# Editing a minibinder against a bacterial PepSY-like protein

The target was a putative beta-lactamase-inhibitor-like, PepSY-like domain-containing protein from bacteria. The modelled site spanned a largely hydrophobic N-terminal helix, the following loop and neighboring strands.

Target sequence: MKKLMILTTILMALGISTACADNDKPIAVTQLPQKAQLFIKTHFPKEKVALAKLERDFLETRYEVVFTNGSKVEFLKDGEWKEVECKYSTVPTAIIPAQIASYVSQNYPDTQIVQIDRDKRDYEVKLTNRLELTFDLNFNLIDIDD

The starting design was a helical minibinder of 78 residues: SNEAPENAMISKMLNMIRERLEEQARNGTTESMATLELVYRELRKALKELERDGQEYLASMTRDNISILEIVMAQAAQ

Here is the predicted structure of the unmutated complex.
């Protein structure tokens, strides 16, 4: 409430039109798919939700949940996780495929996984040393970037 | 938290501010120094409120905006 008034003042001072808002819709946690609610309870049991929103992009529906510690999870419309980012901590180990975790521990032992993304083609992980590793669905490394 | 819809709106507003500030950092600003100083004060107020409320994600976004604004202000002062 006070924060919204402060930010509105800034928007007005910078001449920013609110008519250009994204297709994001704020939602309550209870409006997430049940699978996503269970995922949060399972993997982030000690974290408080800061925000949740419904995102629409080119006919795709996704859900985003952000925790007060800055960790973020994006879910597909069916509640399966798509992306986990733990900017100020690490991705919970149970989320990471064992083959990927083993590869990282063996080849980058001084790092931690801070982001994992998956789609129908591959997995991508980001390490604390800023490397991005891409694995195919059989967990073969196919790219290293940074 | 029961604050989730309000925080999503705050996040959206912080993103809109960031986009404008990044544009100004790239292309130069047309805002007066007085306007930039007002925005700086208001961003710092928002940051204090977010830190008090334990909203680290939103606070981090606000700190990023302050950093970008400092670049814009430094450019405008020359």
């Amino acid at each position: 409430m006070k924060k919204l008034m402060i930010l509105t003042t800034i928007l007005m001072a910078l001449g920013i039109s609110t008519a250009c808002a994204d297709n994001d819709k704020p939602i309550a946690v209870t409006q997430l798919p049940q699978k996503a609610q269970l995922f949060i309870k399972t993997h982030f049991p000690k974290e408080k939700v800061a925000l949740a929103k419904l995102e629409r992009d080119f006919l795709e529906t996704r859900y985003e949940v952000v925790f007060t510690n800055g960790s973020k999870v994006e879910f597909l419309k069916d509640g399966e996780w798509k992306e986990v980012e733990c900017k100020y901590s690490t991705v919970p180990t149970a989320i990471i495929p064992a083959q990927i975790a083993s590869y990282v521990s063996q080849n980058y032992p001084d790092t931690q996984i801070v982001q994992i993304d998956r789609d129908k083609r591959d997995y991508e992980v980001k390490l604390t040393n800023r490397l991005e590793l891409t694995f195919d669905l059989n967990f073969n490394l196919i790219d290293i970037d940074d | 938290s029961n604050e989730a819809p309000e925080n999503a709106m705050i996040s959206k507003m912080l993103n809109m501010i960031r986009e404008r500030l990044e544009e100004q950092a790239r292309n130069g600003t047309t805002e007066s120094m007085a306007t930039l100083e007002l925005v700086y004060r208001e961003l710092r107020k928002a940051l204090k409120e977010l830190e008090r409320d334990g909203q680290e994600y939103l606070a981090s976004m606000t700190r990023d905006n302050i950093s970008i604004l400092e670049i814009v202000m430094a450019q405008a002062a020359q």

All structures and binding outcomes here were computed, not measured. Each candidate was built from the current lead, initially the starting design, and compared with it. Target residues are marked "target"; all others are the binder's.

## A4E, P5R and Q24L

In helix 1, A4 rested against target L51, P5 grazed target P26 and I27, and Q24 grazed target L14. Predicted engagement was essentially unchanged, so the edits were dropped. E4 hydrogen-bonded to the target V29 backbone and met target V49, R5 found no stable partner, and L24 stayed peripheral. Gains and losses may have cancelled.

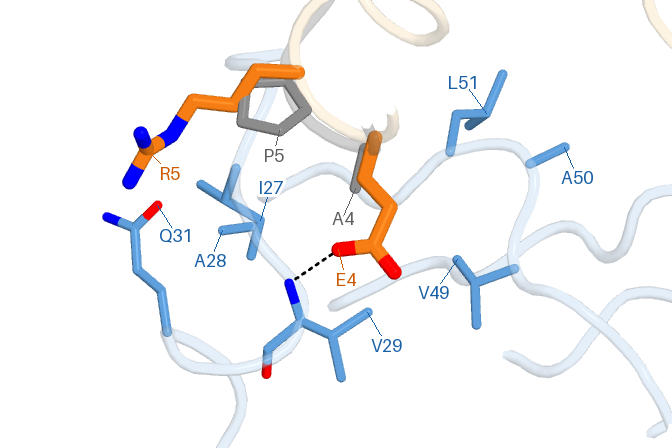
A4E and P5R near target I27, V29, V49 and L51, with old side chains gray, new ones orange and target residues blue. Here and below, any dashes link polar atoms that lie close in one sampled model; the text follows the consensus of the predictions, so the two can differ.

## M9L, L50W and Q55Y

M9 in helix 1 contacted target L4, L50 in helix 2 met target K3, and loop residue Q55 brushed target A50 and T68. Predicted affinity stayed about level, and the current lead remained. W50 kept target K3 and Y55 settled against target A50 and T68, but L9 lost target L4, perhaps offsetting the added aromatic contact.

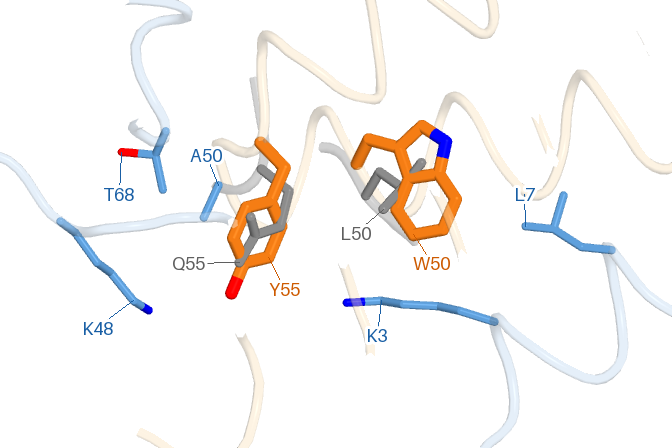
Q55Y and L50W with target K3, A50 and T68.

## E42L, A46L and S67D

In helix 2, E42 touched target I10 and A46 only skimmed target I6 and L7. S67 in helix 3 had no lasting contact. This candidate was a better predicted binder and became the current lead. L42 covered target I6, T9 and I10, L46 reached target K3 and L7, and D67 remained uninvolved. The leucines plausibly buried more of the greasy target helix.

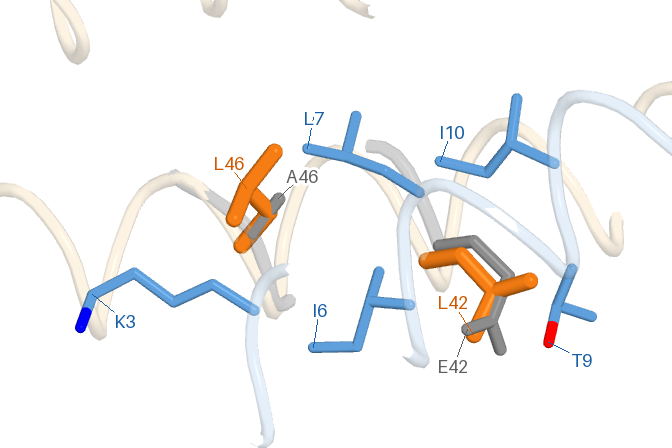
E42L and A46L with target K3, I6, L7, T9 and I10.

## E3K, E6R and L42E

In helix 1, E3 grazed target A50, while E6 touched target L4 and hydrogen-bonded to the target M1 backbone. L42 lay across target I6, T9 and I10. The predicted change in binding was negligible, and nothing was kept. Binder K3 had no steady partner and R6 made only glancing contact. E42 still reached target T9 and I10, hinting that L46 mattered more than L42 in the preceding gain.

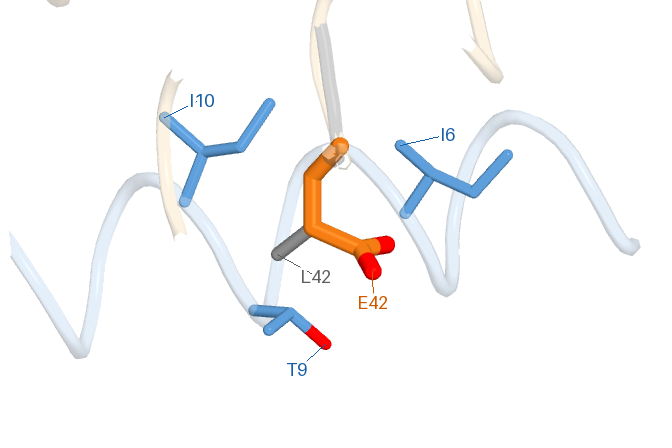
L42E with target I6, T9 and I10, the old binder overlaid on the new pose.

## A4E, S11L and M16R

Along helix 1, A4 and S11 lightly touched the patch around target L51, and M16 contacted target I16. With these edits, binding was predicted to rise, and all were carried forward. E4 met target V29 and L51, L11 leaned on target L51, and R16 reached target C20. Elsewhere, E3 formed a salt bridge with target K48. Better coverage of the hydrophobic patch probably helped, though no edit was tested alone.

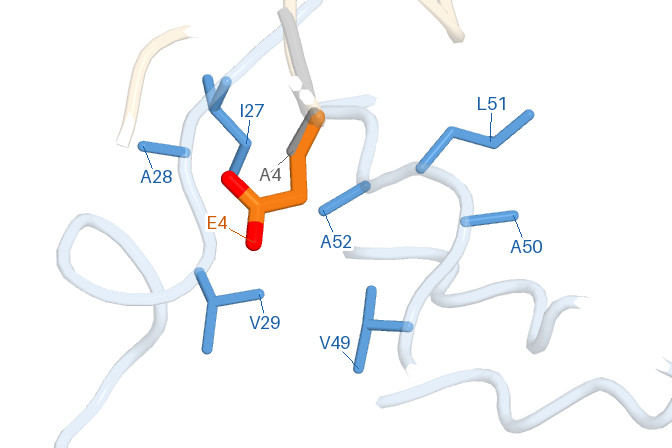
A4E with target V29, V49 and L51.

## E6N, L43R and L50M

E6 contacted target L4, while L43 and L50 in helix 2 met target I10 and K3, respectively. Modelled engagement fell sharply, and the candidate was discarded. No reliable pose emerged. Placing arginine's charge against hydrophobic target I10 was a plausible cause, but an unconfirmed one.

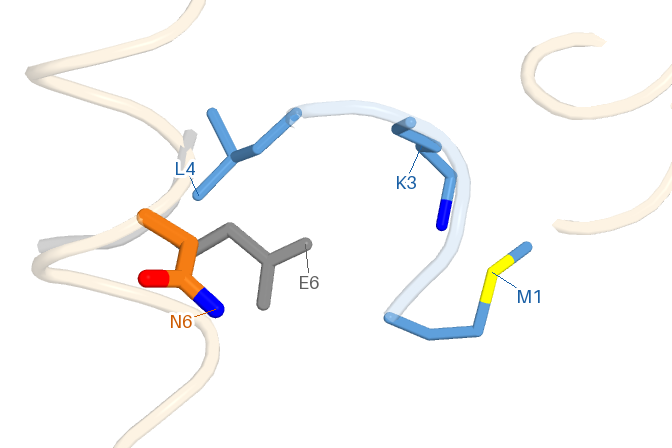
E6N near target M1, K3 and L4, the variant overlaid on the earlier pose.

## E4M, P5T and M13Q

E4 touched target V29 and L51, P5 lay along target P26, I27 and A28, and M13, midway along helix 1, met target L7, T8 and L11. Predicted affinity went down, so the current lead stayed. M4 spread further over its patch, but T5 only grazed target P26 and Q13 lost target T8. Losing proline's fit and putting an amide among leucines may have outweighed the extra contact.

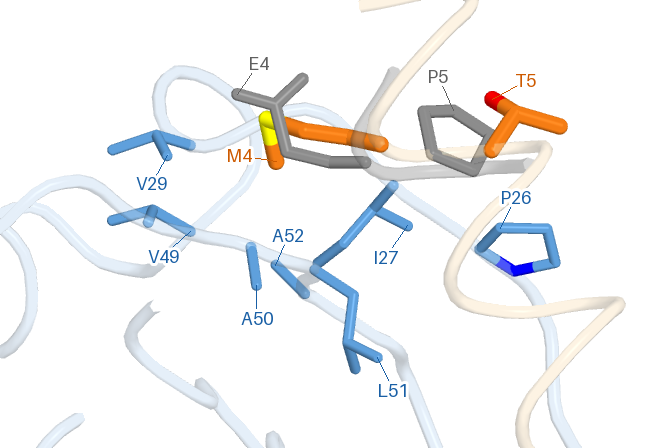
E4M and P5T with target P26, I27, V29 and L51.

## E6L, R16N and E49V

E6 touched target L4, R16 touched target C20, and E49 in helix 2 lay against target K3. The candidate was a much worse predicted binder and was set aside. Without a dependable pose, contacts could not explain why, although every edit removed a charge near a charged stretch of the target.

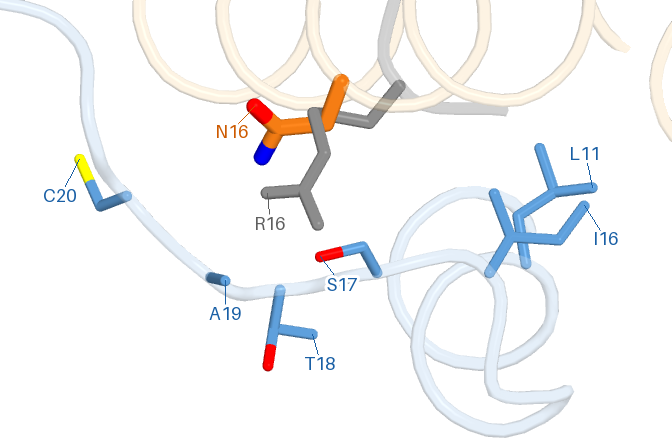
R16N near target I16, T18 and C20.

## K12S, I17F and Q55Y

In helix 1, K12 formed a salt bridge with target D22 and a hydrogen bond to the target D24 backbone, while I17 nestled against target I10 and L11. Q55 skimmed target K48, A50 and T68. The predicted change was a large decrease, and the edits were dropped. The pose was uncertain. Serine could not replace the salt bridge, and phenylalanine may have crowded the helix; Q55Y, seen earlier in a neutral candidate, seemed less suspect.

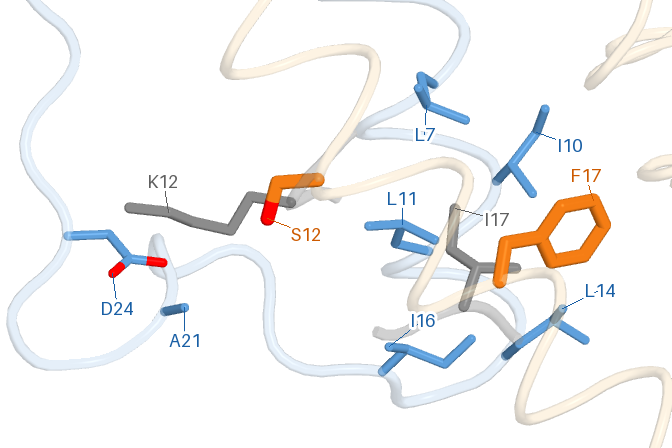
I17F and K12S with target I10, L11 and D24.

## E6P and E56L

E6 contacted target L4, and E56 in helix 3 brushed target T68 and N69. Binding was expected to weaken, so neither edit was kept. L56 found target Y88, but P6 had no stable partner, and nearby E3 and E4 lost contacts. Proline, lacking a backbone NH, may have disturbed this end of helix 1.

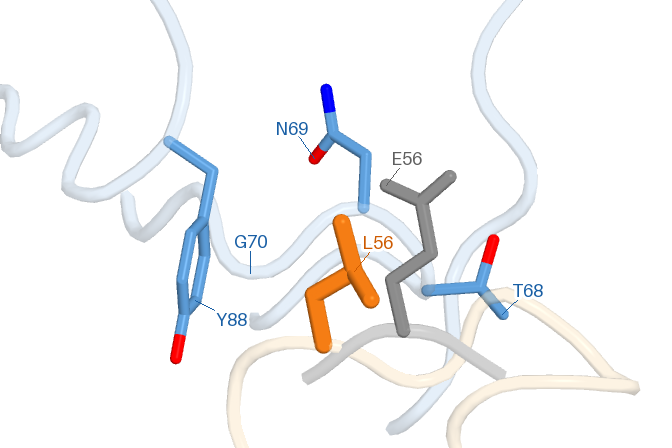
E56L with target T68, N69 and Y88.

## E3Q, R20K and L58M

E3 paired with target K48. R20 in helix 1 touched target I16 and hydrogen-bonded to the target L14 backbone, and L58 in helix 3 grazed target L51. Predicted engagement waned, leaving the current lead in place. Q3 lost the salt bridge, K20 kept side-chain contact but not the hydrogen bond, and M58 had no steady partner. The polar losses might explain it, although E3K had been tolerated in an earlier lead lacking that bridge.

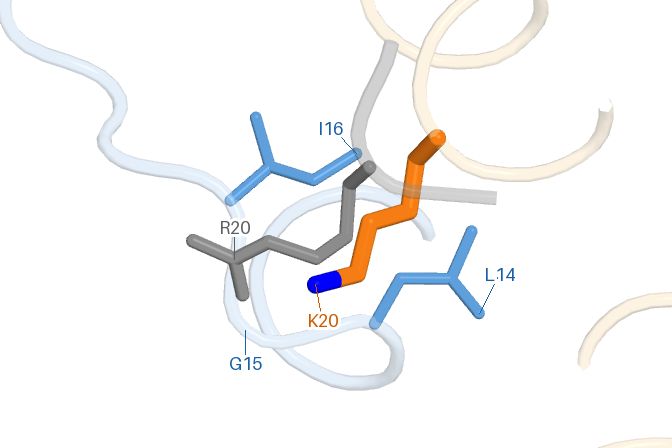
R20K with target L14, G15 and I16.

## E31M and D53N

Loop residue E31 rested on target L14, and D53 in helix 2 formed a salt bridge with target K3. Predicted affinity declined, and the candidate was dropped. M31 kept target L14, whereas N53 scarcely reached target K3. Losing the negative charge opposite that lysine was the likelier cause.

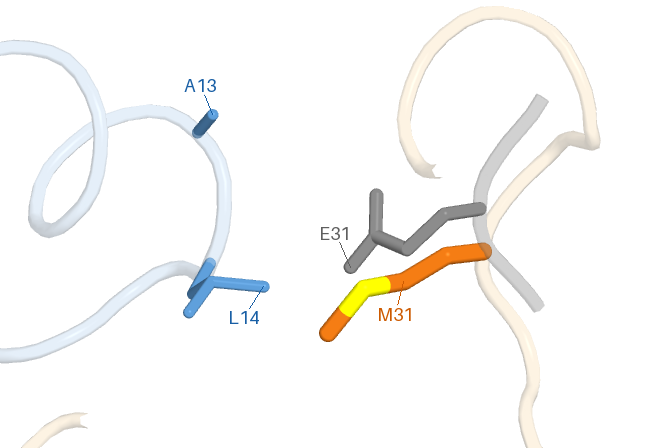
E31M with target A13 and L14.

## L38M, L50F and D53E

In helix 2, L38 had no persistent contact, L50 touched target K3, and D53 paired with that lysine's charge. This candidate was a far better predicted binder and became the current lead. M38 grazed target A13, while F50 and E53 retained the contacts with target K3. An aromatic ring and a longer acid may have cradled the lysine better, but such similar contacts did not explain the size of the gain.

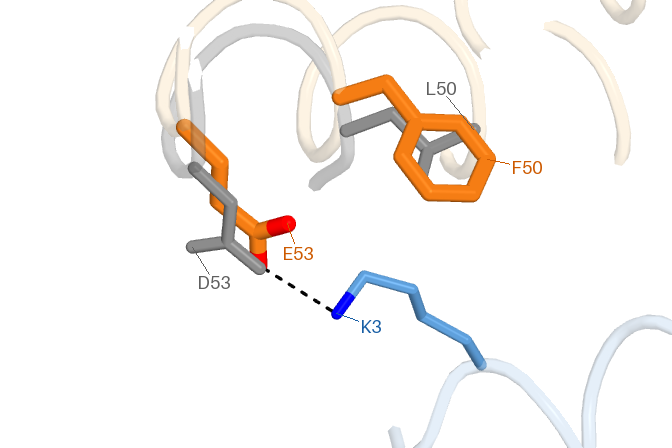
D53E and L50F with target K3.

## E31Q and G54A

These loop residues made only light contact, E31 with target A13 and L14, and G54 with target T68. The predicted change was a steep loss, and both edits were discarded. No trustworthy pose was available to explain it. Possibly the turn between helices 2 and 3 needed glycine's backbone freedom.

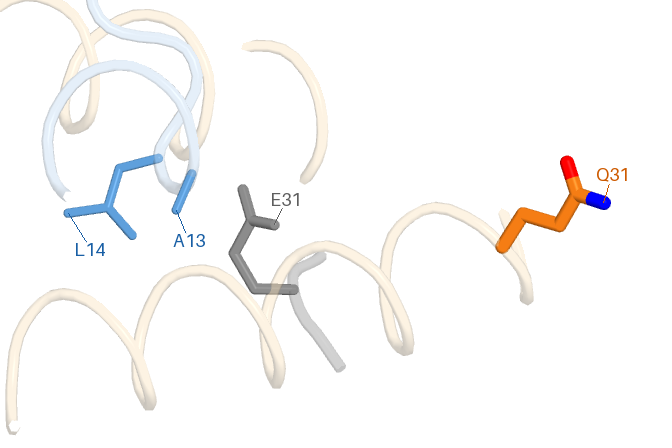
E31Q near target A13 and L14, the variant overlaid on the earlier pose.

## K12R and E31F

K12 held target D22 by a salt bridge and target D24 by a backbone hydrogen bond; E31 skimmed target A13 and L14. Binding was predicted to improve, and both edits entered the current lead. R12 preserved those polar bonds, and F31 settled onto target L14. The ring may have covered that leucine better than glutamate or methionine had, though arginine could also have contributed.

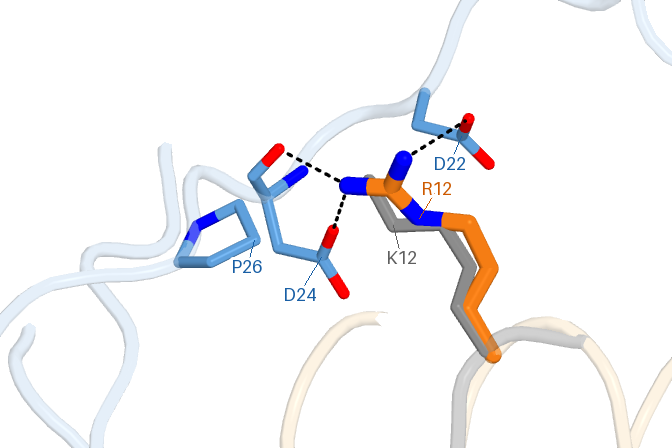
K12R with target D22, D24 and P26.

## P5I and Y57L

P5 lay along target P26, I27 and A28. Y57 in helix 3 contacted target L51, V66, G70 and K72, and its backbone hydrogen-bonded to that of target T68. Modelled engagement dropped steeply, so the current lead stayed. I5 had no lasting contact, and L57 touched only target N69 and G70, without the hydrogen bond. Both original rings probably helped seat the binder against the strands.

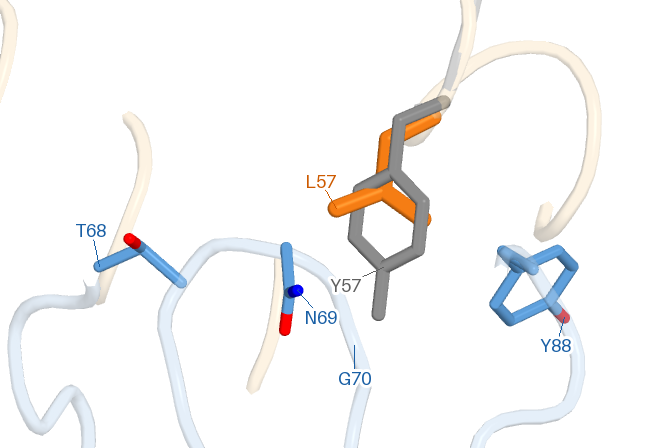
Y57L with target T68, N69 and G70, the old binder overlaid on the new pose.

## F31M and L46Q

F31 covered target L14, and L46 sat against target K3 and L7. Predicted affinity fell a long way, and the edits were rejected. No credible pose emerged, but a polar amide beside target L7 would be expected to fit poorly, and losing the ring may have added to the cost.

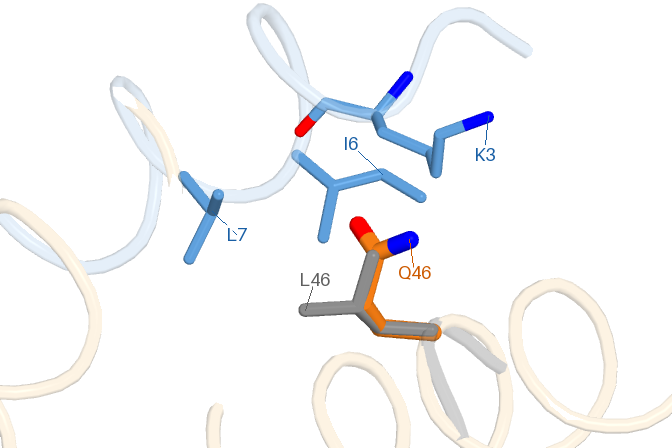
L46Q near target K3, I6 and L7, the variant overlaid on the earlier pose.

## A8E, R16M and L43F

A8 in helix 1 sat against target P26 and L51, R16 now formed a salt bridge with target D22, and L43 touched target I10. The candidate was a far weaker predicted binder and was not kept. E8 and F43 retained their partners, while M16 traded the bridge for contact with target I16 and T18. That loss, or a charge crowded into alanine's hydrophobic spot, may have been responsible.

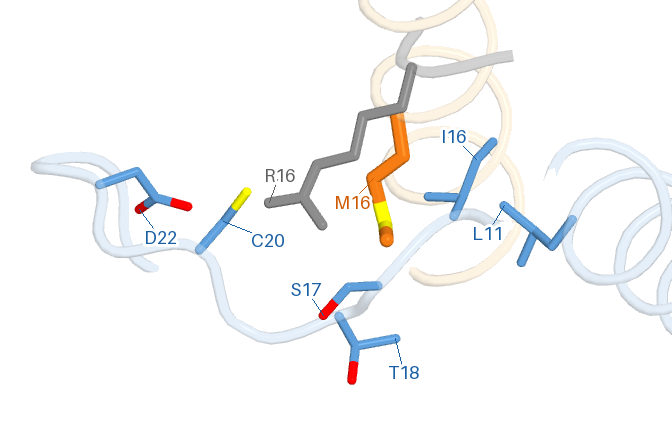
R16M with target I16, T18 and D22.

## L11F, K45Y and F50L

L11 contacted target L51, K45 in helix 2 met target I6, and F50 met target K3. Binding was expected to fall markedly, and the current lead stood. Each replacement kept its partner, but E4 and P5 lost contacts. The bulkier F11 may have displaced the start of helix 1, and L50 may have covered the lysine less well.

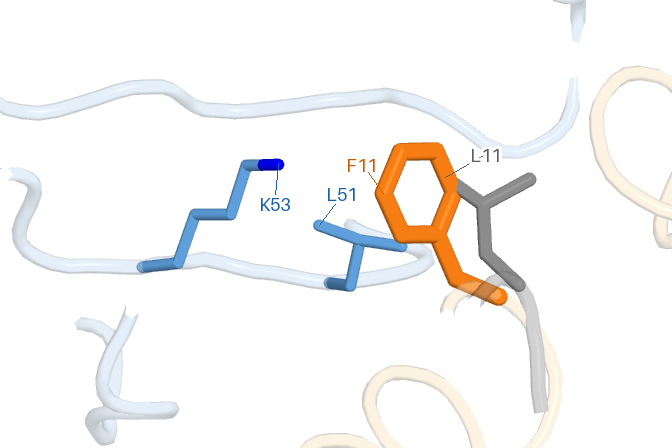
L11F with target L51 and K53.

## The final design and what this target wants

The best design overall was the K12R and E31F candidate, which also carried A4E, S11L, M16R, L38M, E42L, A46L, L50F, D53E and S67D. It had a confidently modelled interface and far better predicted binding than the starting design.

Final sequence: SNEEPENAMILRMLNRIRERLEEQARNGTTFSMATLEMVYRLLRKLLKEFEREGQEYLASMTRDNIDILEIVMAQAAQ

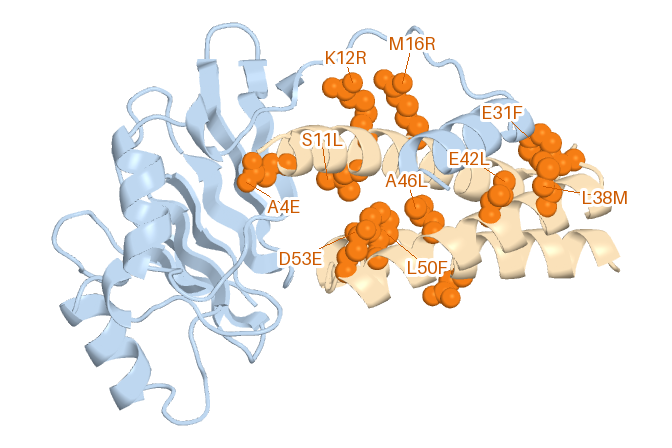
The final complex, with the target pale blue, the binder pale orange and side chains changed from the start as orange spheres.

Because edits came in groups, individual preferences remained inferences. Along the target helix, the predictions favored hydrophobic side chains at I10, M13, I17, L43 and L46, with aromatic F31 over target L14. Position 42 seemed more forgiving. Around target P26 and L51, they favored the ring of P5, small A8, aliphatic L11 and aromatic Y57.

They also favored complementary charges: E53 beside F50 at target K3, R12 and R16 facing target D22, and, less certainly, E3 opposite target K48. R20 supplied a hydrogen bond to the target backbone.

The changes to avoid, on these predictions, were polar residues at 13, 43 or 46, larger side chains at 8, 11 or 17, proline at 6, replacement of G54 or Y57, and loss of charge at 12, 16 or 53.